A helical surface crowded with opposing charges poses a difficult chemical problem: a binder must pair with acidic and basic side chains that lie close together, while compensating for the water it displaces. Here that surface belonged to a bacterial ferritin-like domain-containing protein, and the binder was an antibody Fv. All structures and outcomes were computed, so every statement about binding is a prediction from a modelled interface, not a measurement.

Target sequence: MSTPENLEDIYIDELADNWSANDQMRKAVKEMAKVAGDDTLRKRLEKASEGIEKHTETIKSLLEELGEDEPEHCKGMEGLVKEAHKHAIDADIEDSDVRDVVIITQYQRMCHYGLAGLGSAKAFAEALGMDDHAQKLDEIVAQIYDADQNMTDLAERSVNLRAKEAESEDEDEDEDA

Starting Fv: VH: EVKLHQSGAELVNPGASVKISCKAPGYIFTFAAVEWVKQRPGHGLEWIGEIIPEEGTTNYNEKFKDKATFTADTSSNTAYMQLSSLTSDDSAVYYCAKSKFDYWGQGTTVTVSS VL: DIELTQSPSSMYASLGERVTITCKASQDVSDRLNWFQQKPGKSPKTLIYHGTRSLDGVPSRFSGSGSGQDYSLIISSLEFEDMGIYYCLQDKKLPFTFGGGTKLELK

Residues are numbered sequentially along each chain, not by an antibody convention, and binder residues are labelled VH or VL. Each trial was compared with the parent sequence, meaning the best design up to that point.

## Trial 1: VH F31V and VL F96Y

With VH F31V and VL F96Y, predicted affinity was severely compromised. In the parent, VH F31 in CDR-H1 lay against target Q143, D146 and A147, with a backbone hydrogen bond to N150, while VL F96 in CDR-L3 rested on target R157. The variant could not be placed reliably. The short, branched valine may have fitted poorly, but neither substitution was isolated.

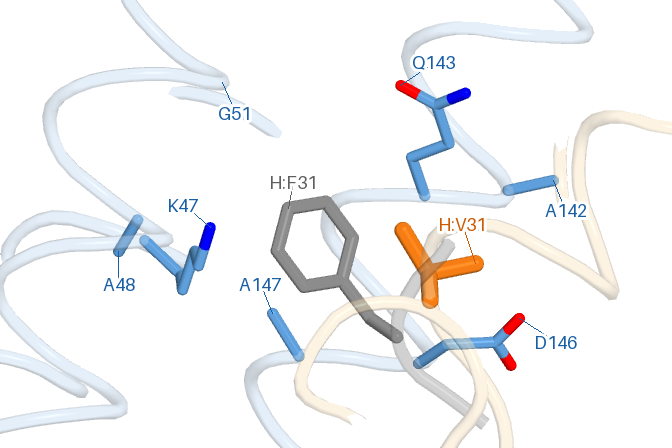
VH F31V overlaid on the parent pose near target Q143, D146 and A147, with the old side chain gray, the new one orange and target residues blue. Only one of the repeated predictions is pictured each time, with dashes for its possible hydrogen bonds; some don't hold up in repeat predictions, and the text doesn't count them.

## Trial 2: VH Y27N and I52M

When the binder carried VH Y27N and I52M, the complex was predicted to form far less readily. VH Y27 had packed against target E139 and Q143, whereas VH I52 in CDR-H2 only grazed target R44 and N150. No dependable pose emerged, although loss of the broad aromatic side chain was a plausible cause.

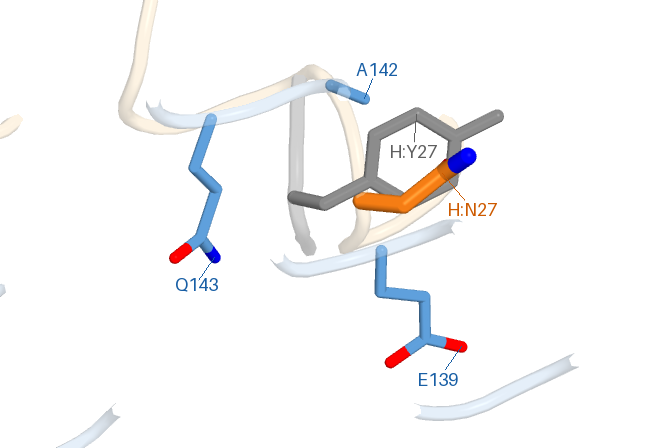
VH Y27N overlaid on the parent pose beside target E139, A142 and Q143.

## Trial 3: VH E54D and K100P

VH E54D and K100P were evaluated together, and the binding prediction was strongly unfavorable. VH E54 had leaned on target K47, and VH K100 in CDR-H3 had contacted target Q149 and formed a salt bridge with D153. Proline removes that charge and constrains the backbone, while aspartate has less reach than glutamate. Either could have mattered, and the variant's placement was too uncertain to decide.

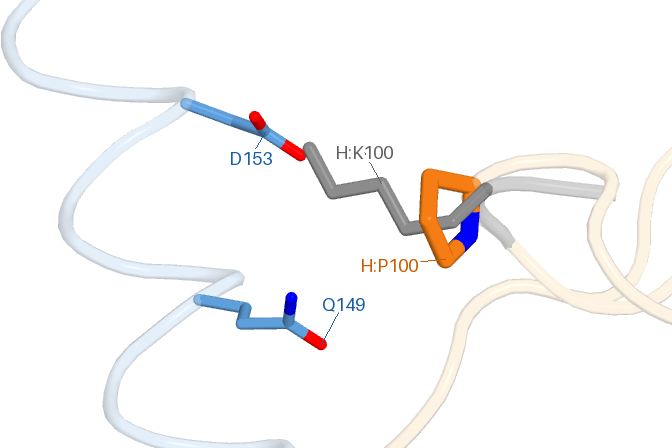
VH K100P overlaid on the parent pose near target Q149 and D153.

## Trial 4: VH I52E and E54D

The pairing of VH I52E with E54D greatly weakened predicted affinity and left no trustworthy pose. The parent residues had lain near target R44, N150 and K47. Extra negative charge might seem suited to this basic patch, but a carboxylate at VH 52 could have lost hydration without gaining a partner. The shortening of VH 54 remained another explanation.

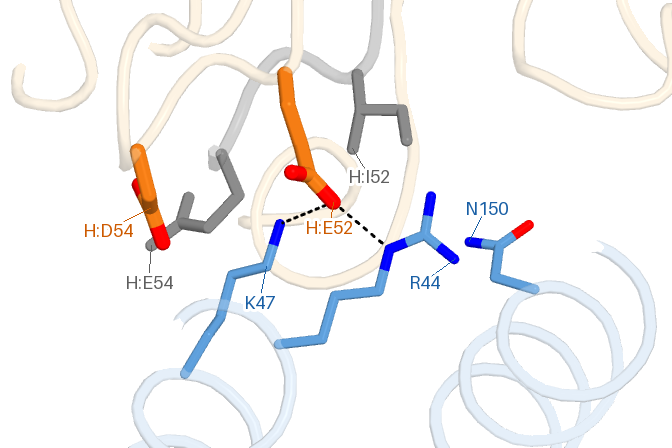
VH I52E and E54D with target R44, K47 and N150.

## Trial 5: VH F31Y and E55D

The binder with VH F31Y and E55D was predicted to be much weaker than the parent. Tyrosine added a hydroxyl to the ring that had packed on the target helix, and aspartate shortened the side chain that had formed a salt bridge with target R44. Crowding or insufficient reach was conceivable, but the complex was not modelled with confidence.

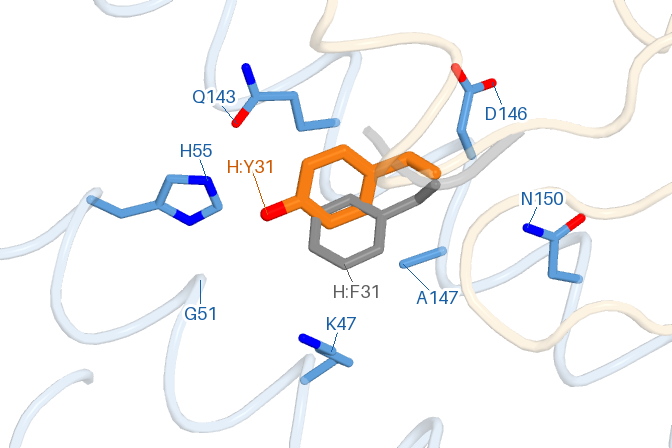
VH F31Y among target K47, Q143, D146, A147 and N150.

## Trial 6: VH T30I, F31N and I52L

The binder was changed by VH T30I, F31N and I52L, and a large impairment of binding was predicted. Isoleucine removed the hydroxyl of VH T30, which had hydrogen-bonded to target Q143. Asparagine replaced the neighboring ring, and leucine reshaped a marginal contact. Without a reliable pose, the loss could be assigned only to the combination.

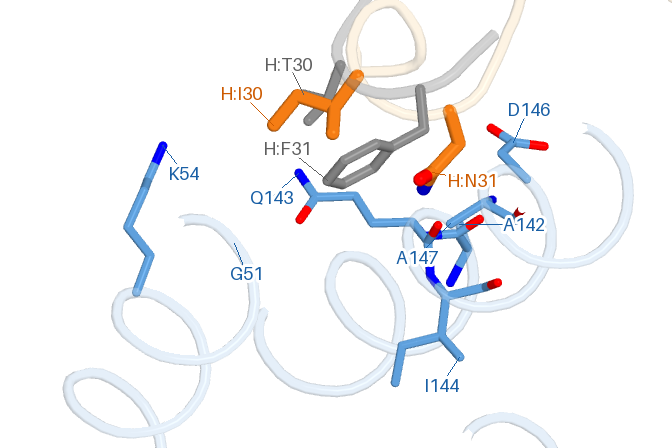
VH T30I and F31N overlaid on the parent pose near target Q143, D146 and A147.

## Trial 7: VH F31W with VL D91E and K92D

For VH F31W with VL D91E and K92D, predicted affinity fell sharply, and no convincing pose was obtained. VL D91 had made a backbone hydrogen bond to target R157, which VL K92 only brushed. The bulky indole may have been hard to accommodate, and the charge reversal at VL 92 may have been repelled by target E156.

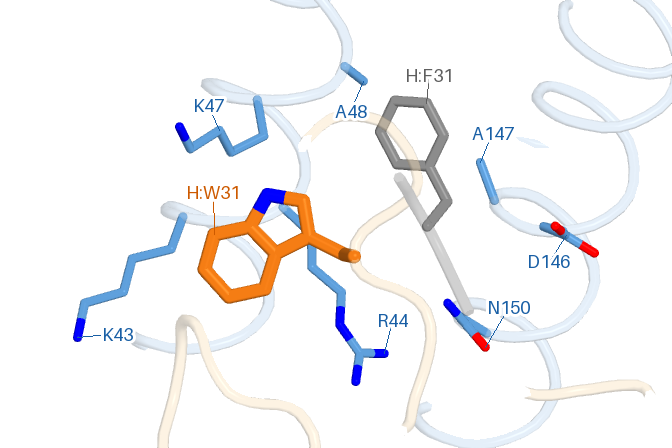
VH F31W with target R44, K47, D146, A147 and N150.

## Trial 8: VH T30V

With VH T30V alone, the complex was predicted to form more readily, and this variant became the parent sequence. The hydrogen bond to target Q143 gave way to packing against the same residue. Valine closely matches threonine in shape, so the result suggested that a compact nonpolar contact was worth more here than a hydrogen bond competing with water. The larger isoleucine of trial 6 had not been tested alone.

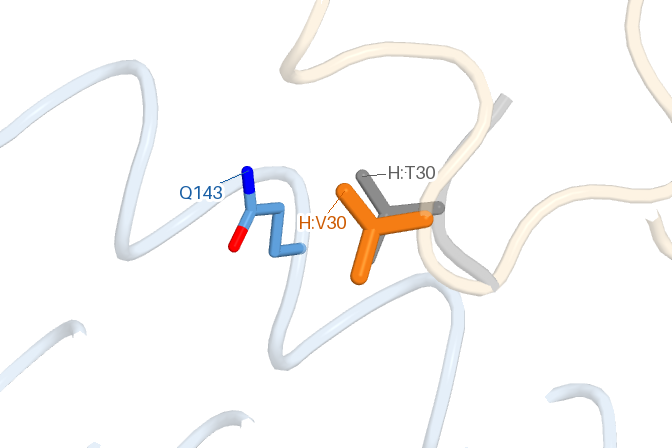
VH T30V beside target Q143.

## Trial 9: VH I52E and K100M

Evaluation of VH I52E with K100M gave a strongly unfavorable binding prediction, with no credible pose. Methionine could not preserve the salt bridge between VH K100 and target D153. Glutamate at VH 52 had also featured in trial 4, which raised suspicion of it without establishing its role.

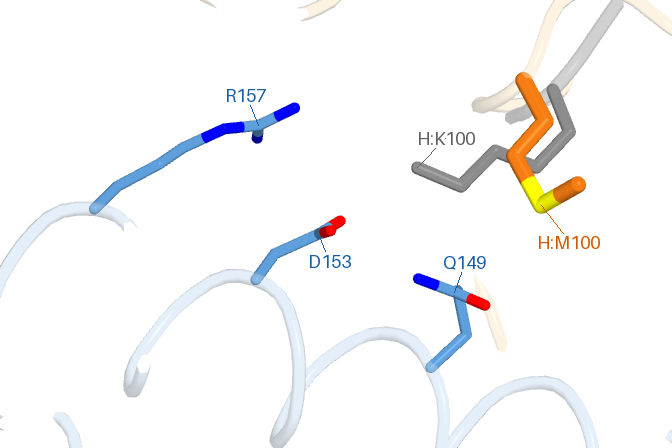
VH K100M overlaid on the parent pose near target Q149, D153 and R157.

## Trial 10: VH I28V

VH I28V left predicted affinity about where it was, and the parent was retained. Both side chains made only glancing contact with target D146, so the deleted methyl group apparently contributed little.

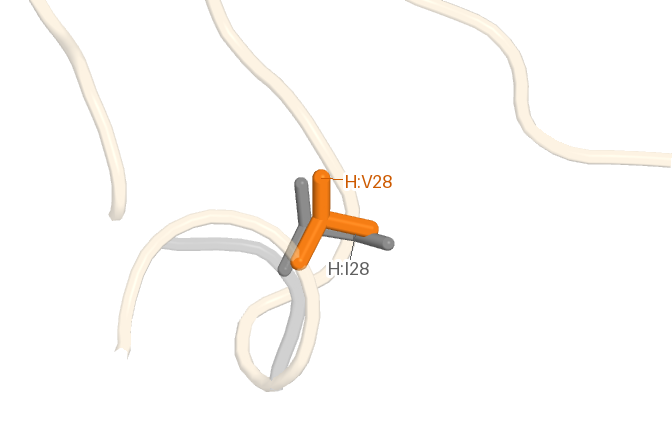
VH I28V, with no target residue close enough to be drawn.

## Trial 11: VH F31N, I52L and S99R

The binder with VH F31N, I52L and S99R was predicted to be stronger than the parent, and all three substitutions were carried forward. VH N31 gave up the ring's packing on target K47 and A48 but hydrogen-bonded to the backbone of Q143, keeping the contacts with D146, A147 and N150. VH L52 remained peripheral. Whereas VH S99 had lacked a stable contact, R99 formed a salt bridge with target D153, despite the like charge of R157 nearby.

VH K100 meanwhile withdrew from target Q149, D153 and R157, and new salt bridges joined VH E54 to target K47 and VL K92 to target E156. No single substitution could be credited. Since F31N and I52L had also appeared in trial 6, their value seemed to depend on the residues at VH 30 or 99.

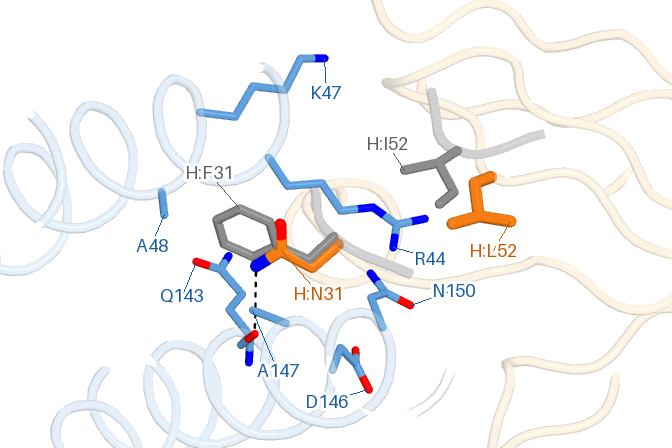
VH F31N and I52L with target R44, K47, Q143, D146, A147 and N150.

## Trial 12: VL F96W

The binder was next changed by VL F96W, and predicted binding was greatly impaired. VL F96 now touched target R157 only lightly, yet its replacement left no reliable pose. That slight contact did not explain the loss; the larger ring may have disturbed the junction between VH and VL, where this position typically sits.

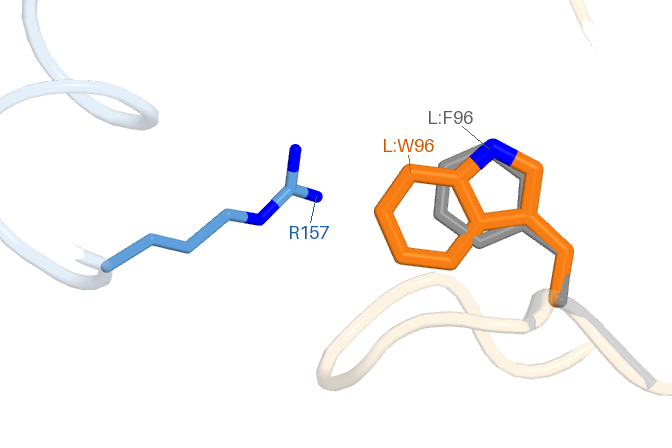
VL F96W overlaid on the parent pose beside target R157.

## Trial 13: VH Y27F with VL L94Q and F96R

With VH Y27F and VL L94Q and F96R, predicted affinity was reduced. VH F27 kept the packing on target E139 but lost that on A142 and Q143. VL Q94 lay against target R157 as leucine had, whereas VL R96 found no lasting contact, perhaps because of repulsion from R157. The salt bridge from VL K92 to target E156 also disappeared, so losses were spread across both chains.

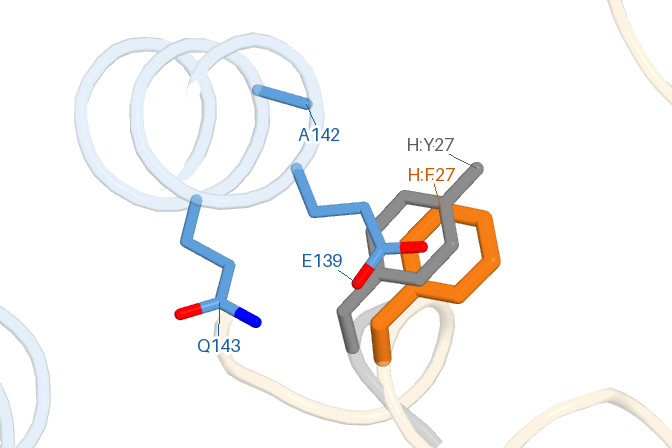
VH Y27F beside target E139, A142 and Q143.

## Trial 14: VH K100M and VL F96Y

Given VH K100M and VL F96Y, the complex was predicted to form more readily, and the variant became the parent sequence. VH K100 had been only skimming target Y145 and D146, whereas methionine packed against Q149. VL Y96 both packed on and hydrogen-bonded to target R157, and VH V30 gained a backbone hydrogen bond to target K47.

These substitutions had appeared in the poorly ranked variants of trials 9 and 1, with different partners. With VH R99 now pairing with target D153, the charge at VH 100 had probably become dispensable, although the individual contributions were not separated.

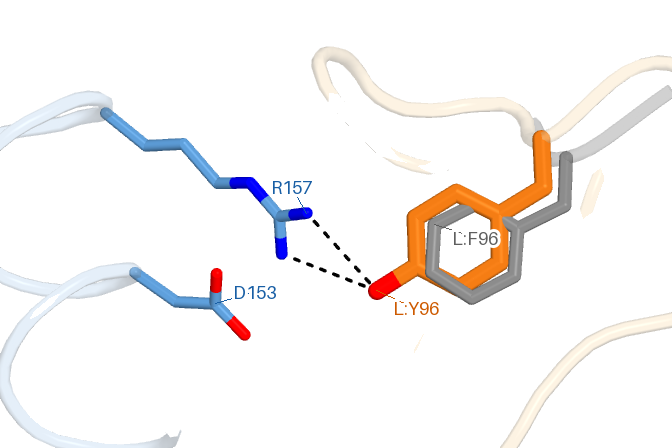
VL F96Y with target D153 and R157.

## Trial 15: VH I28Y and R99N

VH I28Y and R99N were assessed together, and the binding prediction was strongly unfavorable. The variant could not be positioned with confidence. Neutral asparagine could not maintain the salt bridge from VH R99 to target D153, a likely cost, though the large ring at the previously marginal VH 28 might also have interfered.

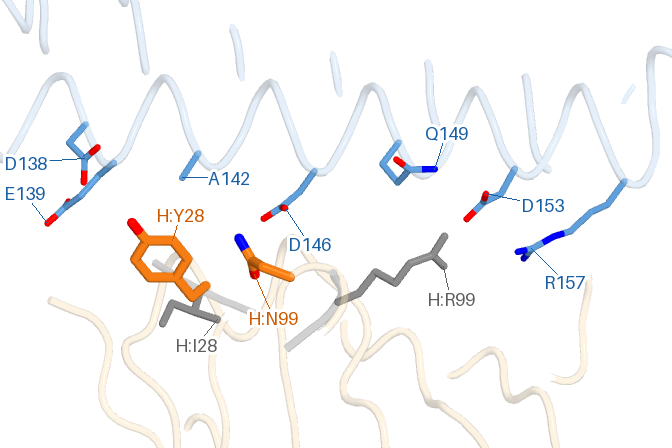
VH I28Y and R99N overlaid on the parent pose near target E139, D146, Q149, D153 and R157.

## Trial 16: VH N31F and R99Y

VH N31F with R99Y markedly weakened predicted affinity and gave no dependable pose. Phenylalanine could not supply the side-chain hydrogen bonds that VH N31 by then made to target K47 and the Q143 backbone, and tyrosine removed the charge facing target D153. Because earlier parents had tolerated VH F31, the lost salt bridge, shared with trial 15, was the more suggestive explanation.

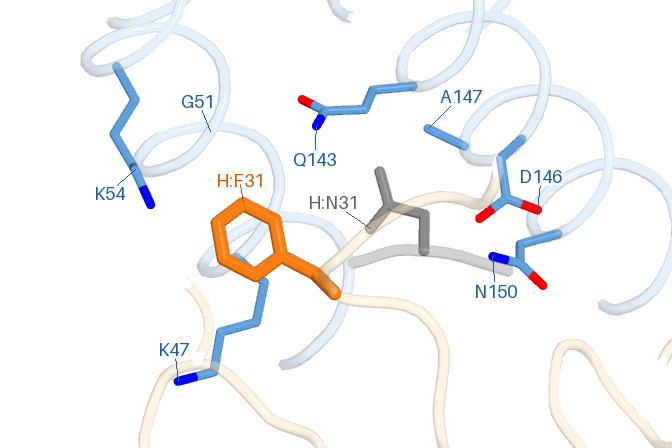
VH N31F among target K47, Q143, D146, A147 and N150.

## Requirements of the site

The best design was that of trial 14, carrying VH T30V, F31N, I52L, S99R and K100M with VL F96Y. It was predicted to bind far better than the starting Fv, although its interface was modelled with only moderate confidence.

Final Fv: VH: EVKLHQSGAELVNPGASVKISCKAPGYIFVNAAVEWVKQRPGHGLEWIGEILPEEGTTNYNEKFKDKATFTADTSSNTAYMQLSSLTSDDSAVYYCAKRMFDYWGQGTTVTVSS VL: DIELTQSPSSMYASLGERVTITCKASQDVSDRLNWFQQKPGKSPKTLIYHGTRSLDGVPSRFSGSGSGQDYSLIISSLEFEDMGIYYCLQDKKLPYTFGGGTKLELK

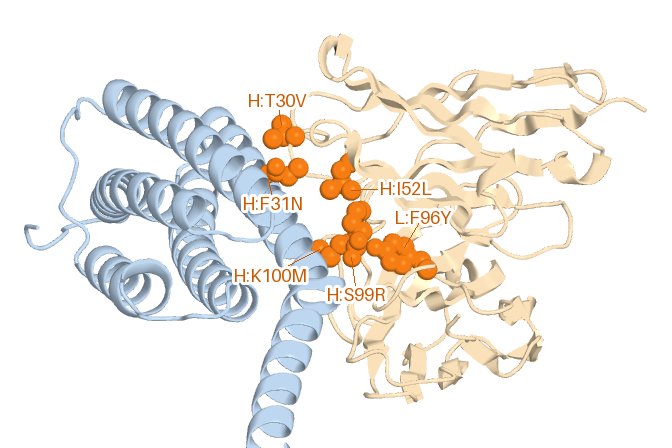
The final complex, with the target pale blue, the binder pale orange and side chains differing from the start shown as orange spheres.

The predictions favored long charged side chains matched to the target's charges: VH E54 and E55 opposite K47 and R44, VH K98 and R99 opposite D146 and D153, and VL R32 and K92 toward the D153–E156 patch. Along the helix from target E139 to N150, they favored tyrosine at VH 27, compact valine at VH 30 and, alongside VH R99, a hydrogen-bonding asparagine at VH 31 and uncharged methionine at VH 100. Target R157 was best met by tyrosine at VL 96, supported by packing from VL L94 and a backbone hydrogen bond from VL D91.

The clearest change to avoid was tryptophan at VL 96. On evidence from combined substitutions only, the predictions also argued against shortening the CDR-H2 glutamates, introducing an acid at VH 52, replacing VH Y27, enlarging the ring at VH 31, placing arginine at VL 96, or leaving target D153 without a positive partner in CDR-H3.